Designing a minibinder against a YdhG-like protein

How can a small helical protein cover exposed aromatic side chains while also satisfying the charged and polar groups around them? That is the problem at this site on a YdhG-like domain-containing protein from Bacteroidota, where strands and loops mix tyrosine, tryptophan and methionine with lysine, aspartate and backbone groups. All structures and outcomes here are computed, and none comes from an experiment.

Target sequence: MPSKKPANIDEYIADFPAETQALLEQMRATIKNAVPDAHETISYGMPAFKLNSVSIWFAAYKKHIGLYPMYGMDKFKDEMEQYRGKGTKDTLQFTYDKPLPLELIAKIVKYKMEKGQS

Starting binder, 93 residues: SLRRLLRFLRRELRAARDFFSAVYDEHRDESRAEQRRYLREARRDVEREFRRAKSEIARLARRAGISPDEILVLFRSRLREIGREFERRVERQ

Backbone model:
């Protein structure tokens, strides 16, 4: 679905089927609750949360929702491994056939934002 | 003021690198032709983000007593270098 650059996350989400919209809203809410001080915006045409010098993006792809950057997350390696594509080192991929692991997402996002502060 | 400029530039370069890395990572199992197409699209997105950042970079440069034009040329060159790095990764497959 080609789309113009969305001005905000609401516009981004609106271009997807209802099932995908629900997953995108769950991701959005989970990040917002985990890092309430982060600024919600569109960056590089995708949903982003920014706090100081740290940015986290998520986006819907054909077969999954992606969350990045997630390199250098050794503390969570075992929990994150099932959400890596083959050979991927940066992105987490959440296929549409399973519920989002919201507690894990909250933990890794909070850790990522806190670590980037030091 | 120089510290503020450098912090802003480092943040924007990190964001660009993370974006290219994510695009590369998301499409690494696709054909080389498709990978090239996605990286070309990513370069255009980075260029748009550069255009949005120009006025703030220029403002910070002026406050630091540094030529805005020189800083913008260097920053744009670094963004292009990052893109070429990922293009080279595709070609080495």
């Amino acid at each position: 679905m080609p789309s113009k650059k969305p001005a905000n996350i609401d516009e981004y989400i609106a271009d997807f089927p209802a099932e995908t919209q629900a997953l995108l809203e769950q991701m959005r809410a989970t990040i917002k609750n985990a890092v309430p001080d982060a600024h919600e915006t569109i960056s590089y045409g995708m949903p982003a949360f920014k706090l100081n010098s740290v940015s986290i993006w998520f986006a819907a792809y054909k077969k999954h929702i992606g969350l990045y950057p997630m390199y250098g997350m050794d503390k969570f390696k075992d929990e994150m491994e099932q959400y890596r594509g083959k050979g991927t080192k940066d992105t987490l991929q959440f296929t549409y056939d399973k519920p989002l692991p919201l507690e894990l997402i909250a933990k890794i996002v909070k850790y990522k934002m806190e670590k980037g502060q030091s | 003021s120089l510290r503020r400029l450098l912090r802003f530039l480092r943040r924007e370069l990190r964001a660009a690198r993370d974006f290219f890395s994510a695009v590369y990572d998301e499409h690494r199992d696709e054909s080389r032709a498709e990978q090239r197409r996605y990286l070309r699209e990513a370069r255009r997105d980075v260029e748009r983000e550069f255009r949005r950042a120009k006025s703030e970079i220029a403002r910070l440069a002026r406050r630091a007593g540094i030529s805005p034009d020189e800083i913008l040329v260097l920053f744009r060159s670094r963004l292009r270098e990052i893109g070429r790095e990922f293009e080279r990764r595709v070609e080495r497959q």

The binder's first helix lies across target M46, W57 and Y68 and reaches the target loop from K86 to T91. Its second helix meets target Y44 and K5. Mutations are always in the binder. Each candidate is compared with the working design, the best so far, which is initially the starting sequence.

What does F19E/V46I/R51E do, with mutations in the first two helices?

Prediction: The candidate is much less likely to bind, by the model, and is dropped. It has no reliable placement on the target. Binder F19 rests against target Y44 and M46 in the working design, so a charge on that nonpolar patch is a plausible cause. V46I, also beside Y44, and R51E, which has no lasting contact to lose, cannot be judged separately.

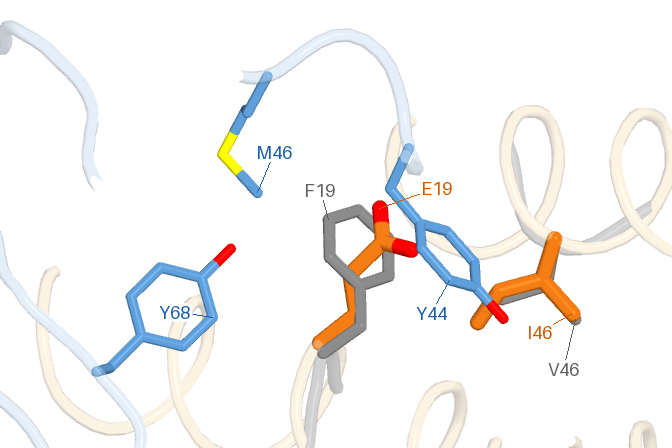
F19E and V46I laid onto the earlier pose near target Y44, M46 and Y68, with old side chains gray, new ones orange and target residues blue. Here and below, any dashes link polar atoms that lie close in one sampled model; the discussion ignores those that don't recur across predictions.

How does the binder respond to E26K/R28P/E49W?

Prediction: The predicted effect is strongly negative, and the working design stands. The model cannot place this candidate with confidence. All the replaced residues make hydrogen bonds: binder E26 to target H64, R28 to the backbone of target G87, and E49 to that of target Y44. Charge reversal, a rigid proline or a bulky indole could each be disruptive.

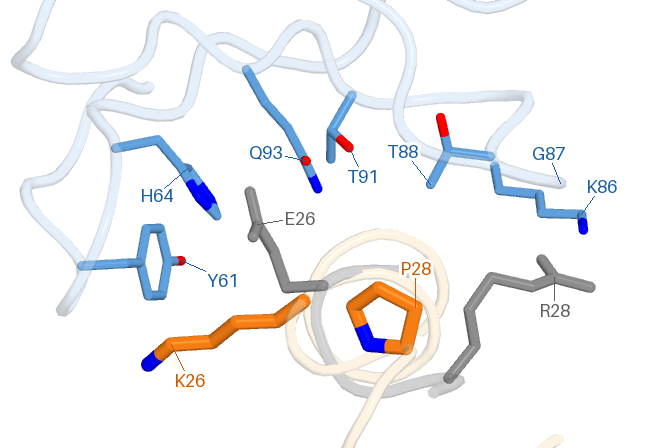
E26K and R28P laid onto the earlier pose near target Y61, H64 and G87.

What follows from R28L/D29Y/R48A, mostly in the loop after the first helix?

Prediction: Expected binding is about the same, and the mutations are not kept. Binder L28 gives up the hydrogen bond to target G87 but leans on G87 and T88, while Y29 bonds to the backbone of target K86 and G87. Binder A48 removes a positive charge near target K5, along with most of that contact. These exchanges may cancel, or may matter little.

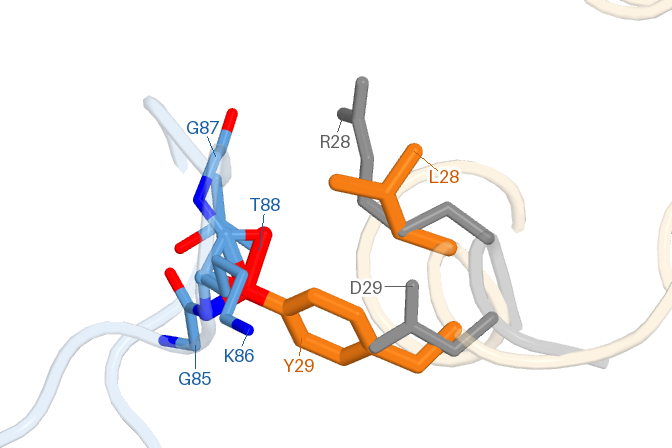
R28L and D29Y beside target K86, G87 and T88.

Does D18S/D25E/D45I alter the outlook?

Prediction: This is expected to be a weaker binder and is set aside. Binder S18 loses the aspartate's hydrogen bond to target Y71 and only grazes P69 and Y71. The pose shifts, and binder E25 bonds to the target backbone at K86 to T88, where D25 uses K89 to T91. Binder I45 gains contact with target Y44, but V46 loses it. With so much moving, no single mutation can be blamed.

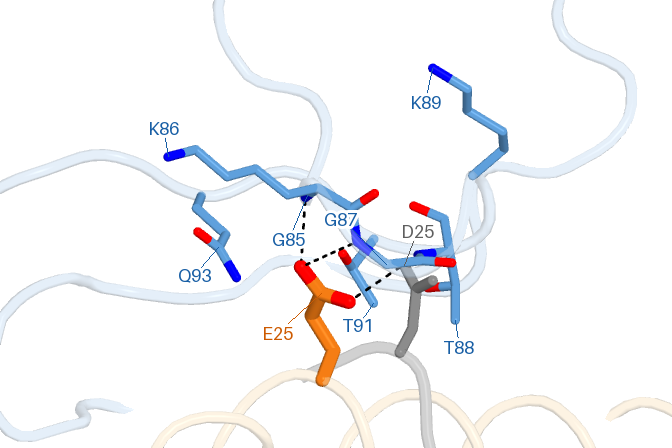
D25E beside the target loop, including K86, G87, T88 and T91.

What happens with A15W/F19V/E26K, all on the first helix?

Prediction: Binding becomes far less likely, by the model, so nothing is carried forward. No dependable complex emerges. Tryptophan may crowd target W57, which binder A15 touches, and valine offers target Y44 and M46 less surface than phenylalanine. Lysine again replaces the carboxylate facing target H64.

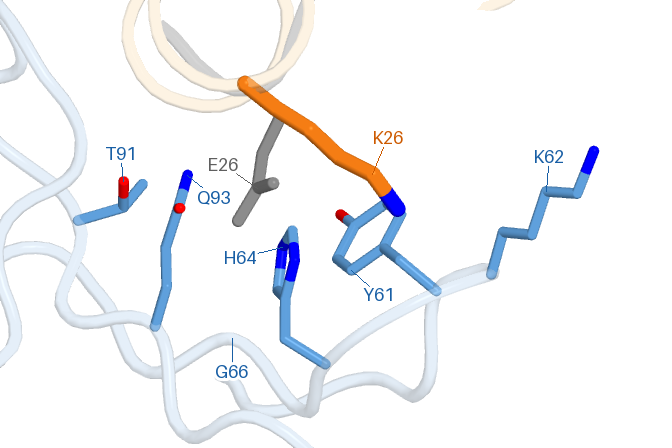
E26K laid onto the earlier pose near target Y61, H64 and Q93.

And what of A15D/F19Y/E30D?

Prediction: The predicted effect is large and positive, and this becomes the working design. Binder D15 still touches target W57 and adds a salt bridge to K50 and a hydrogen bond to S55. Binder Y19 keeps an aromatic ring against target Y44 and M46, while position 30 stays off the interface. Pairing with the polar groups beside W57 is the likeliest explanation, though A15D is not tested alone.

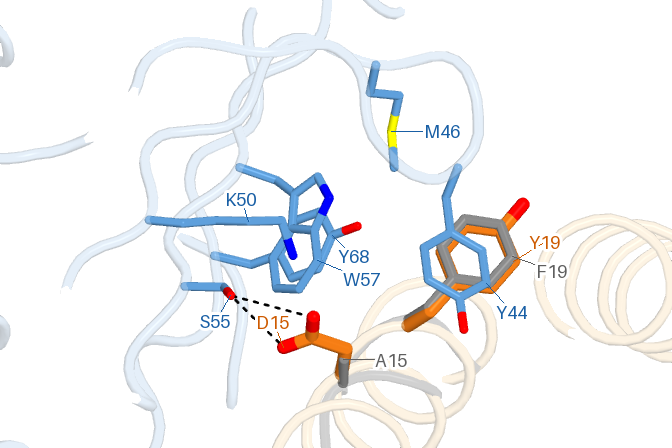
F19Y and A15D with target Y44, M46, K50, S55 and W57.

Where does D25E/R52E lead?

Prediction: The candidate is more likely to bind, by the model, and both mutations are kept. Binder E52 forms a salt bridge with target K5, where arginine has no steady partner. This time binder E25 preserves the hydrogen bonds to the target backbone at K89 to T91 and to the T91 side chain, despite lying near the negative D90. The new charge pair may drive the gain, and the effect of D25E may depend on the mutations accompanying it.

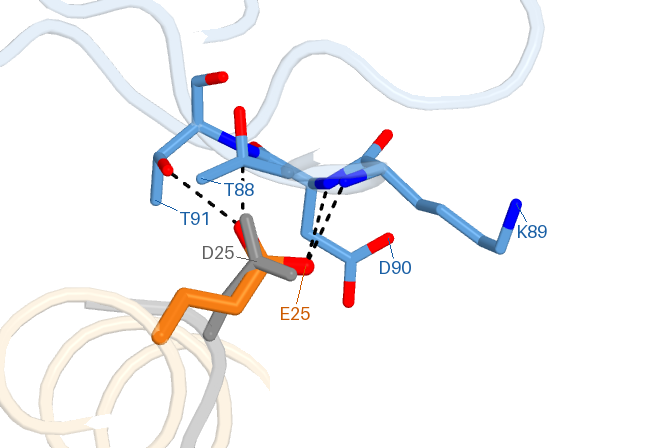
D25E against target T88, K89, D90 and T91.

How does S21Y/E25K/V46I compare?

Prediction: A much weaker binder is expected, and the working design is unchanged. Binder K25 touches target T88 but makes none of the glutamate's hydrogen bonds. A carboxylate can accept bonds from backbone NH groups and lysine cannot, which may explain the loss. Binder Y21 also forfeits the serine's hydrogen bond to target D90, while I46 remains against target Y44.

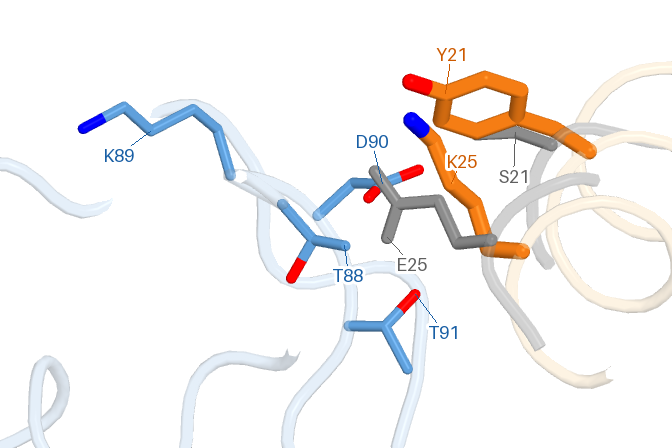
E25K and S21Y near target T88, K89, D90 and T91.

What is the effect of E41R/G83R, on the second and third helices?

Prediction: The model sees essentially no change in likely binding, and neither mutation is adopted. These binder positions have no persistent contact with the target before or after, so the added positive charge seems too remote to matter.

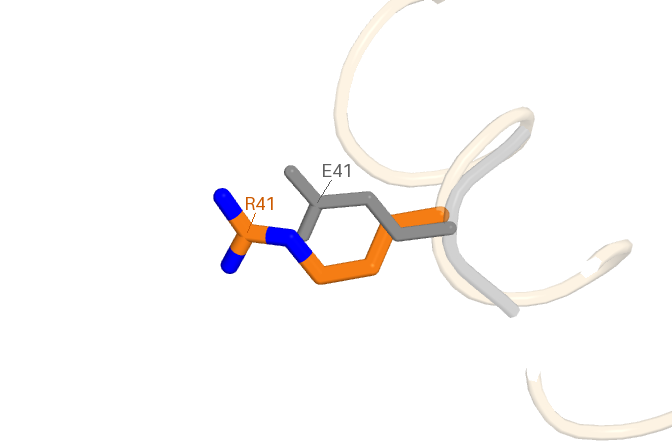
E41R, with no target residue close enough to be drawn.

What does the model make of A22I/D29G/D45I?

Prediction: This is expected to be a stronger binder, and it becomes the working design. Binder A22 touches only target Y68, whereas I22 also reaches M46 and W57. Binder I45 settles against target Y44, and E26 gains a hydrogen bond to target Y68. Binder G29 surrenders a salt bridge with target K86. Fuller coverage of the nonpolar surface probably outweighs that loss, although the two isoleucines cannot be credited separately.

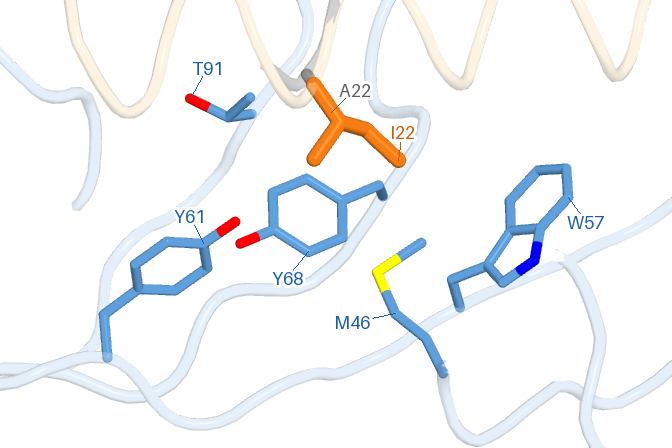
A22I among target M46, W57, Y61 and Y68.

How does A16K/E26Q fare?

Prediction: The predicted effect is negative, and the candidate is discarded. Binder Q26 keeps the hydrogen bond to target H64 but loses those to Y68 and Q93, suggesting that an amide is an incomplete substitute for the carboxylate. Binder K16 gains a hydrogen bond to target Y44, yet the salt bridge between binder D15 and target K50 disappears. Either mutation could contribute.

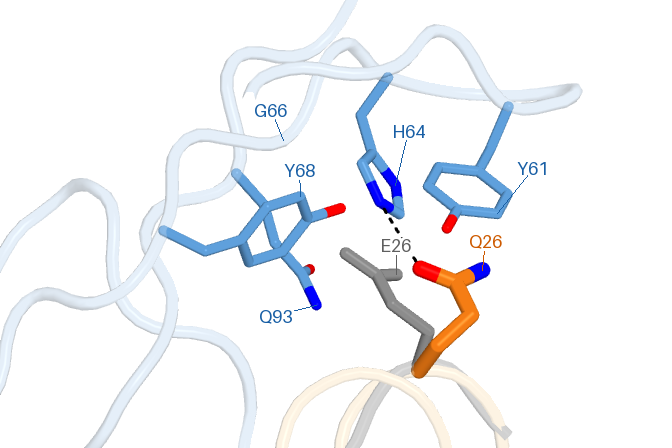
E26Q facing target Y61, H64, Y68 and Q93.

What comes of D18S/E26K/E49Q?

Prediction: By the model, binding is much less likely, and the working design stays. Binder K26 retains contact with target Y61 but no hydrogen bond to H64, Y68 or Q93. Binder S18 again lacks the bond to target Y71. Binder Q49 still bonds to the backbone of target Y44 but cannot form the salt bridge with K5. Removing these acids together appears to weaken several parts of the interface at once.

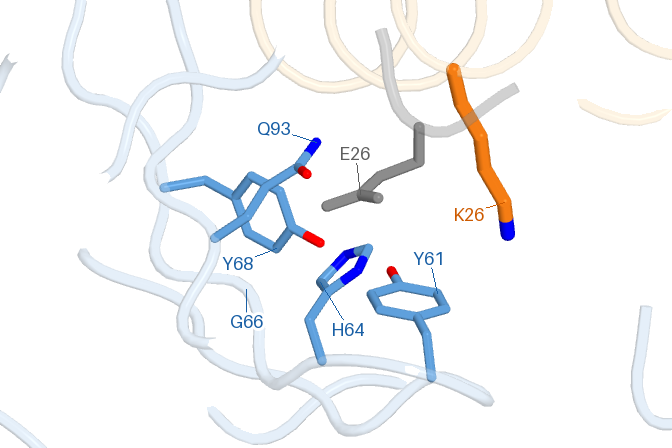
E26K near target Y61, H64, Y68 and Q93.

What about S21M/R28V?

Prediction: The predicted effect is roughly neutral, and the mutations are left out. Binder M21 trades a hydrogen bond to target D90 for contact with P69, D90 and T91. Binder V28 touches target G87 as arginine does. The serine's bond therefore looks replaceable, at least when other contacts take its place.

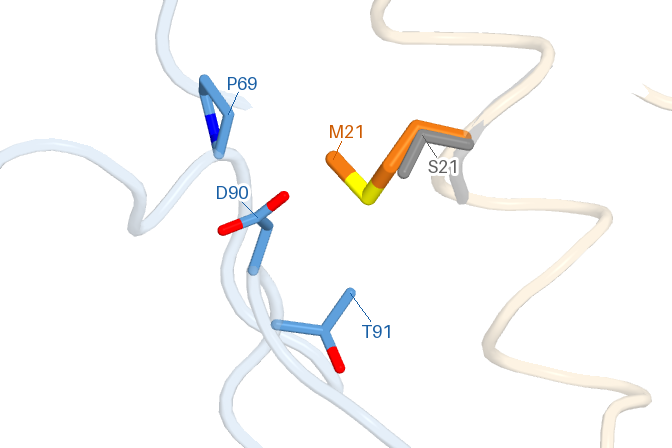
S21M beside target P69, D90 and T91.

How is the complex affected by R14H/I22K/E26P?

Prediction: The candidate is expected to bind far more weakly and goes no further. Binder H14 loses the hydrogen bond to the backbone of target S53. Binder K22 bonds to target Y61 but leaves W57 and brings a charge against M46 and Y68. Binder P26 abandons all the glutamate's contacts and, lacking a backbone NH, may also disturb the end of the helix.

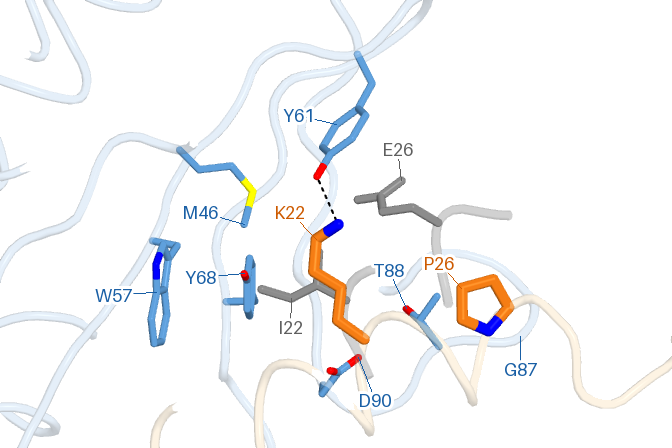
I22K and E26P near target M46, W57, Y61 and Y68.

What results from I22L/E25R?

Prediction: The predicted effect is sharply negative, so the working design is retained. Binder R25 makes a salt bridge with target D90 but loses the hydrogen bonds to K89, D90 and T91. As with lysine here, this suggests that bonding to the loop matters more than matching its aspartate with an opposite charge. Binder L22 also misses target W57, so side-chain shape may share the blame.

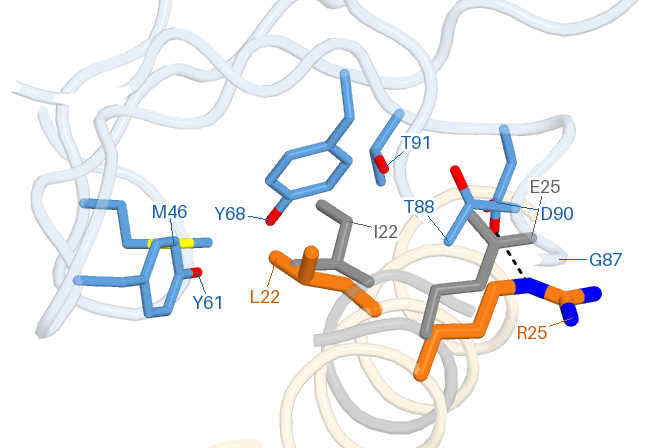
E25R and I22L near target M46, Y68, D90 and T91.

Does R11K/D15E make a difference?

Prediction: Expected binding is about level, and the pair is not taken up. Binder E15 reproduces the aspartate's contacts with target K50, S55 and W57, so either acid seems to fit. Binder K11 still touches target S53, and its closeness to the positive K50 has no evident net cost.

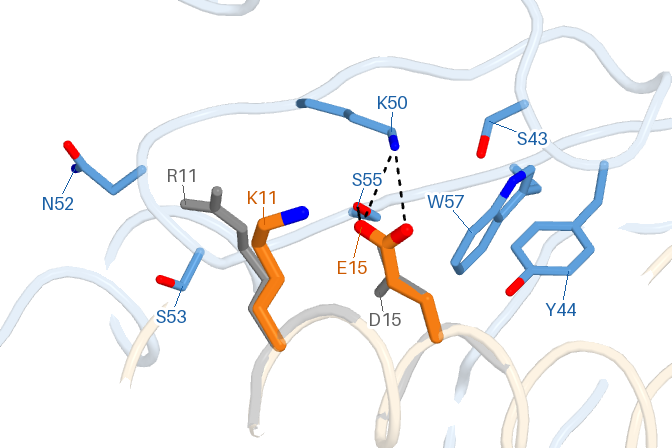
D15E and R11K with target K50, S53, S55 and W57.

What does R14M/A16L/E49D bring?

Prediction: Binding is less likely, by the model, and the candidate is not kept. Binder M14 loses the arginine's hydrogen bond to the backbone of target S53, the clearest candidate for a cause. Binder L16 only brushes target Y44, as alanine does, and D49 keeps both the salt bridge with target K5 and the bond to Y44. The contacts do not reveal whether those two mutations also cost something.

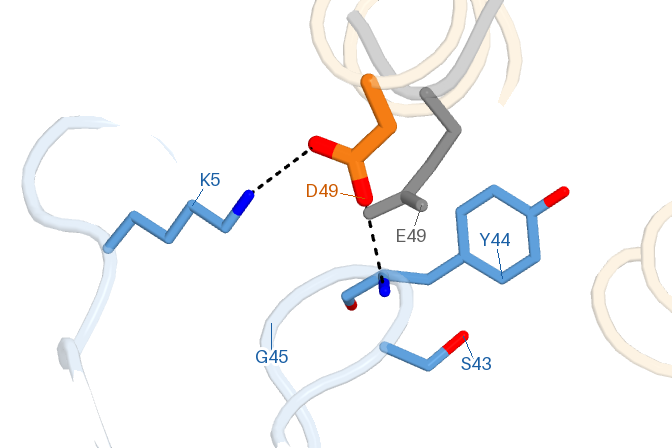
E49D near target K5, S43, Y44 and G45.

The best design overall carries A15D/F19Y/A22I/D25E/D29G/E30D/D45I/R52E. It is predicted to be a much stronger binder than the start, with a confidently modelled interface.

Final binder: SLRRLLRFLRRELRDARDYFSIVYEEHRGDSRAEQRRYLREARRIVEREFREAKSEIARLARRAGISPDEILVLFRSRLREIGREFERRVERQ

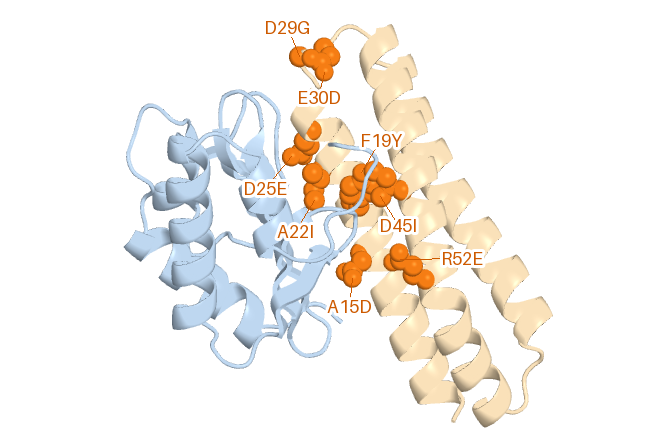
The whole final complex, with the target pale blue, the binder pale orange and side chains that differ from the start as orange spheres.

The predictions favor nonpolar contact surrounded by well-placed acids, with the caution that mutations are always tested in groups. On the binder, that means an aromatic ring at 19 against target Y44 and M46, isoleucine at 22 across M46, W57 and Y68, and nonpolar side chains at 45 and 46 beside Y44.

Carboxylates are favored at binder position 15 for target K50 and S55, at 18 for Y71, at 25 for the loop from K89 to T91, at 26 for H64, Y68 and Q93, and at 49 and 52 for K5. Arginine at binder position 14 appears useful for reaching the backbone of target S53, while positions 21, 28 and 29 look more forgiving. The modelled results argue against positive charge at 25 or 26, charged side chains at 19 or 22, and trading the acids at 18 and 26 for neutral residues.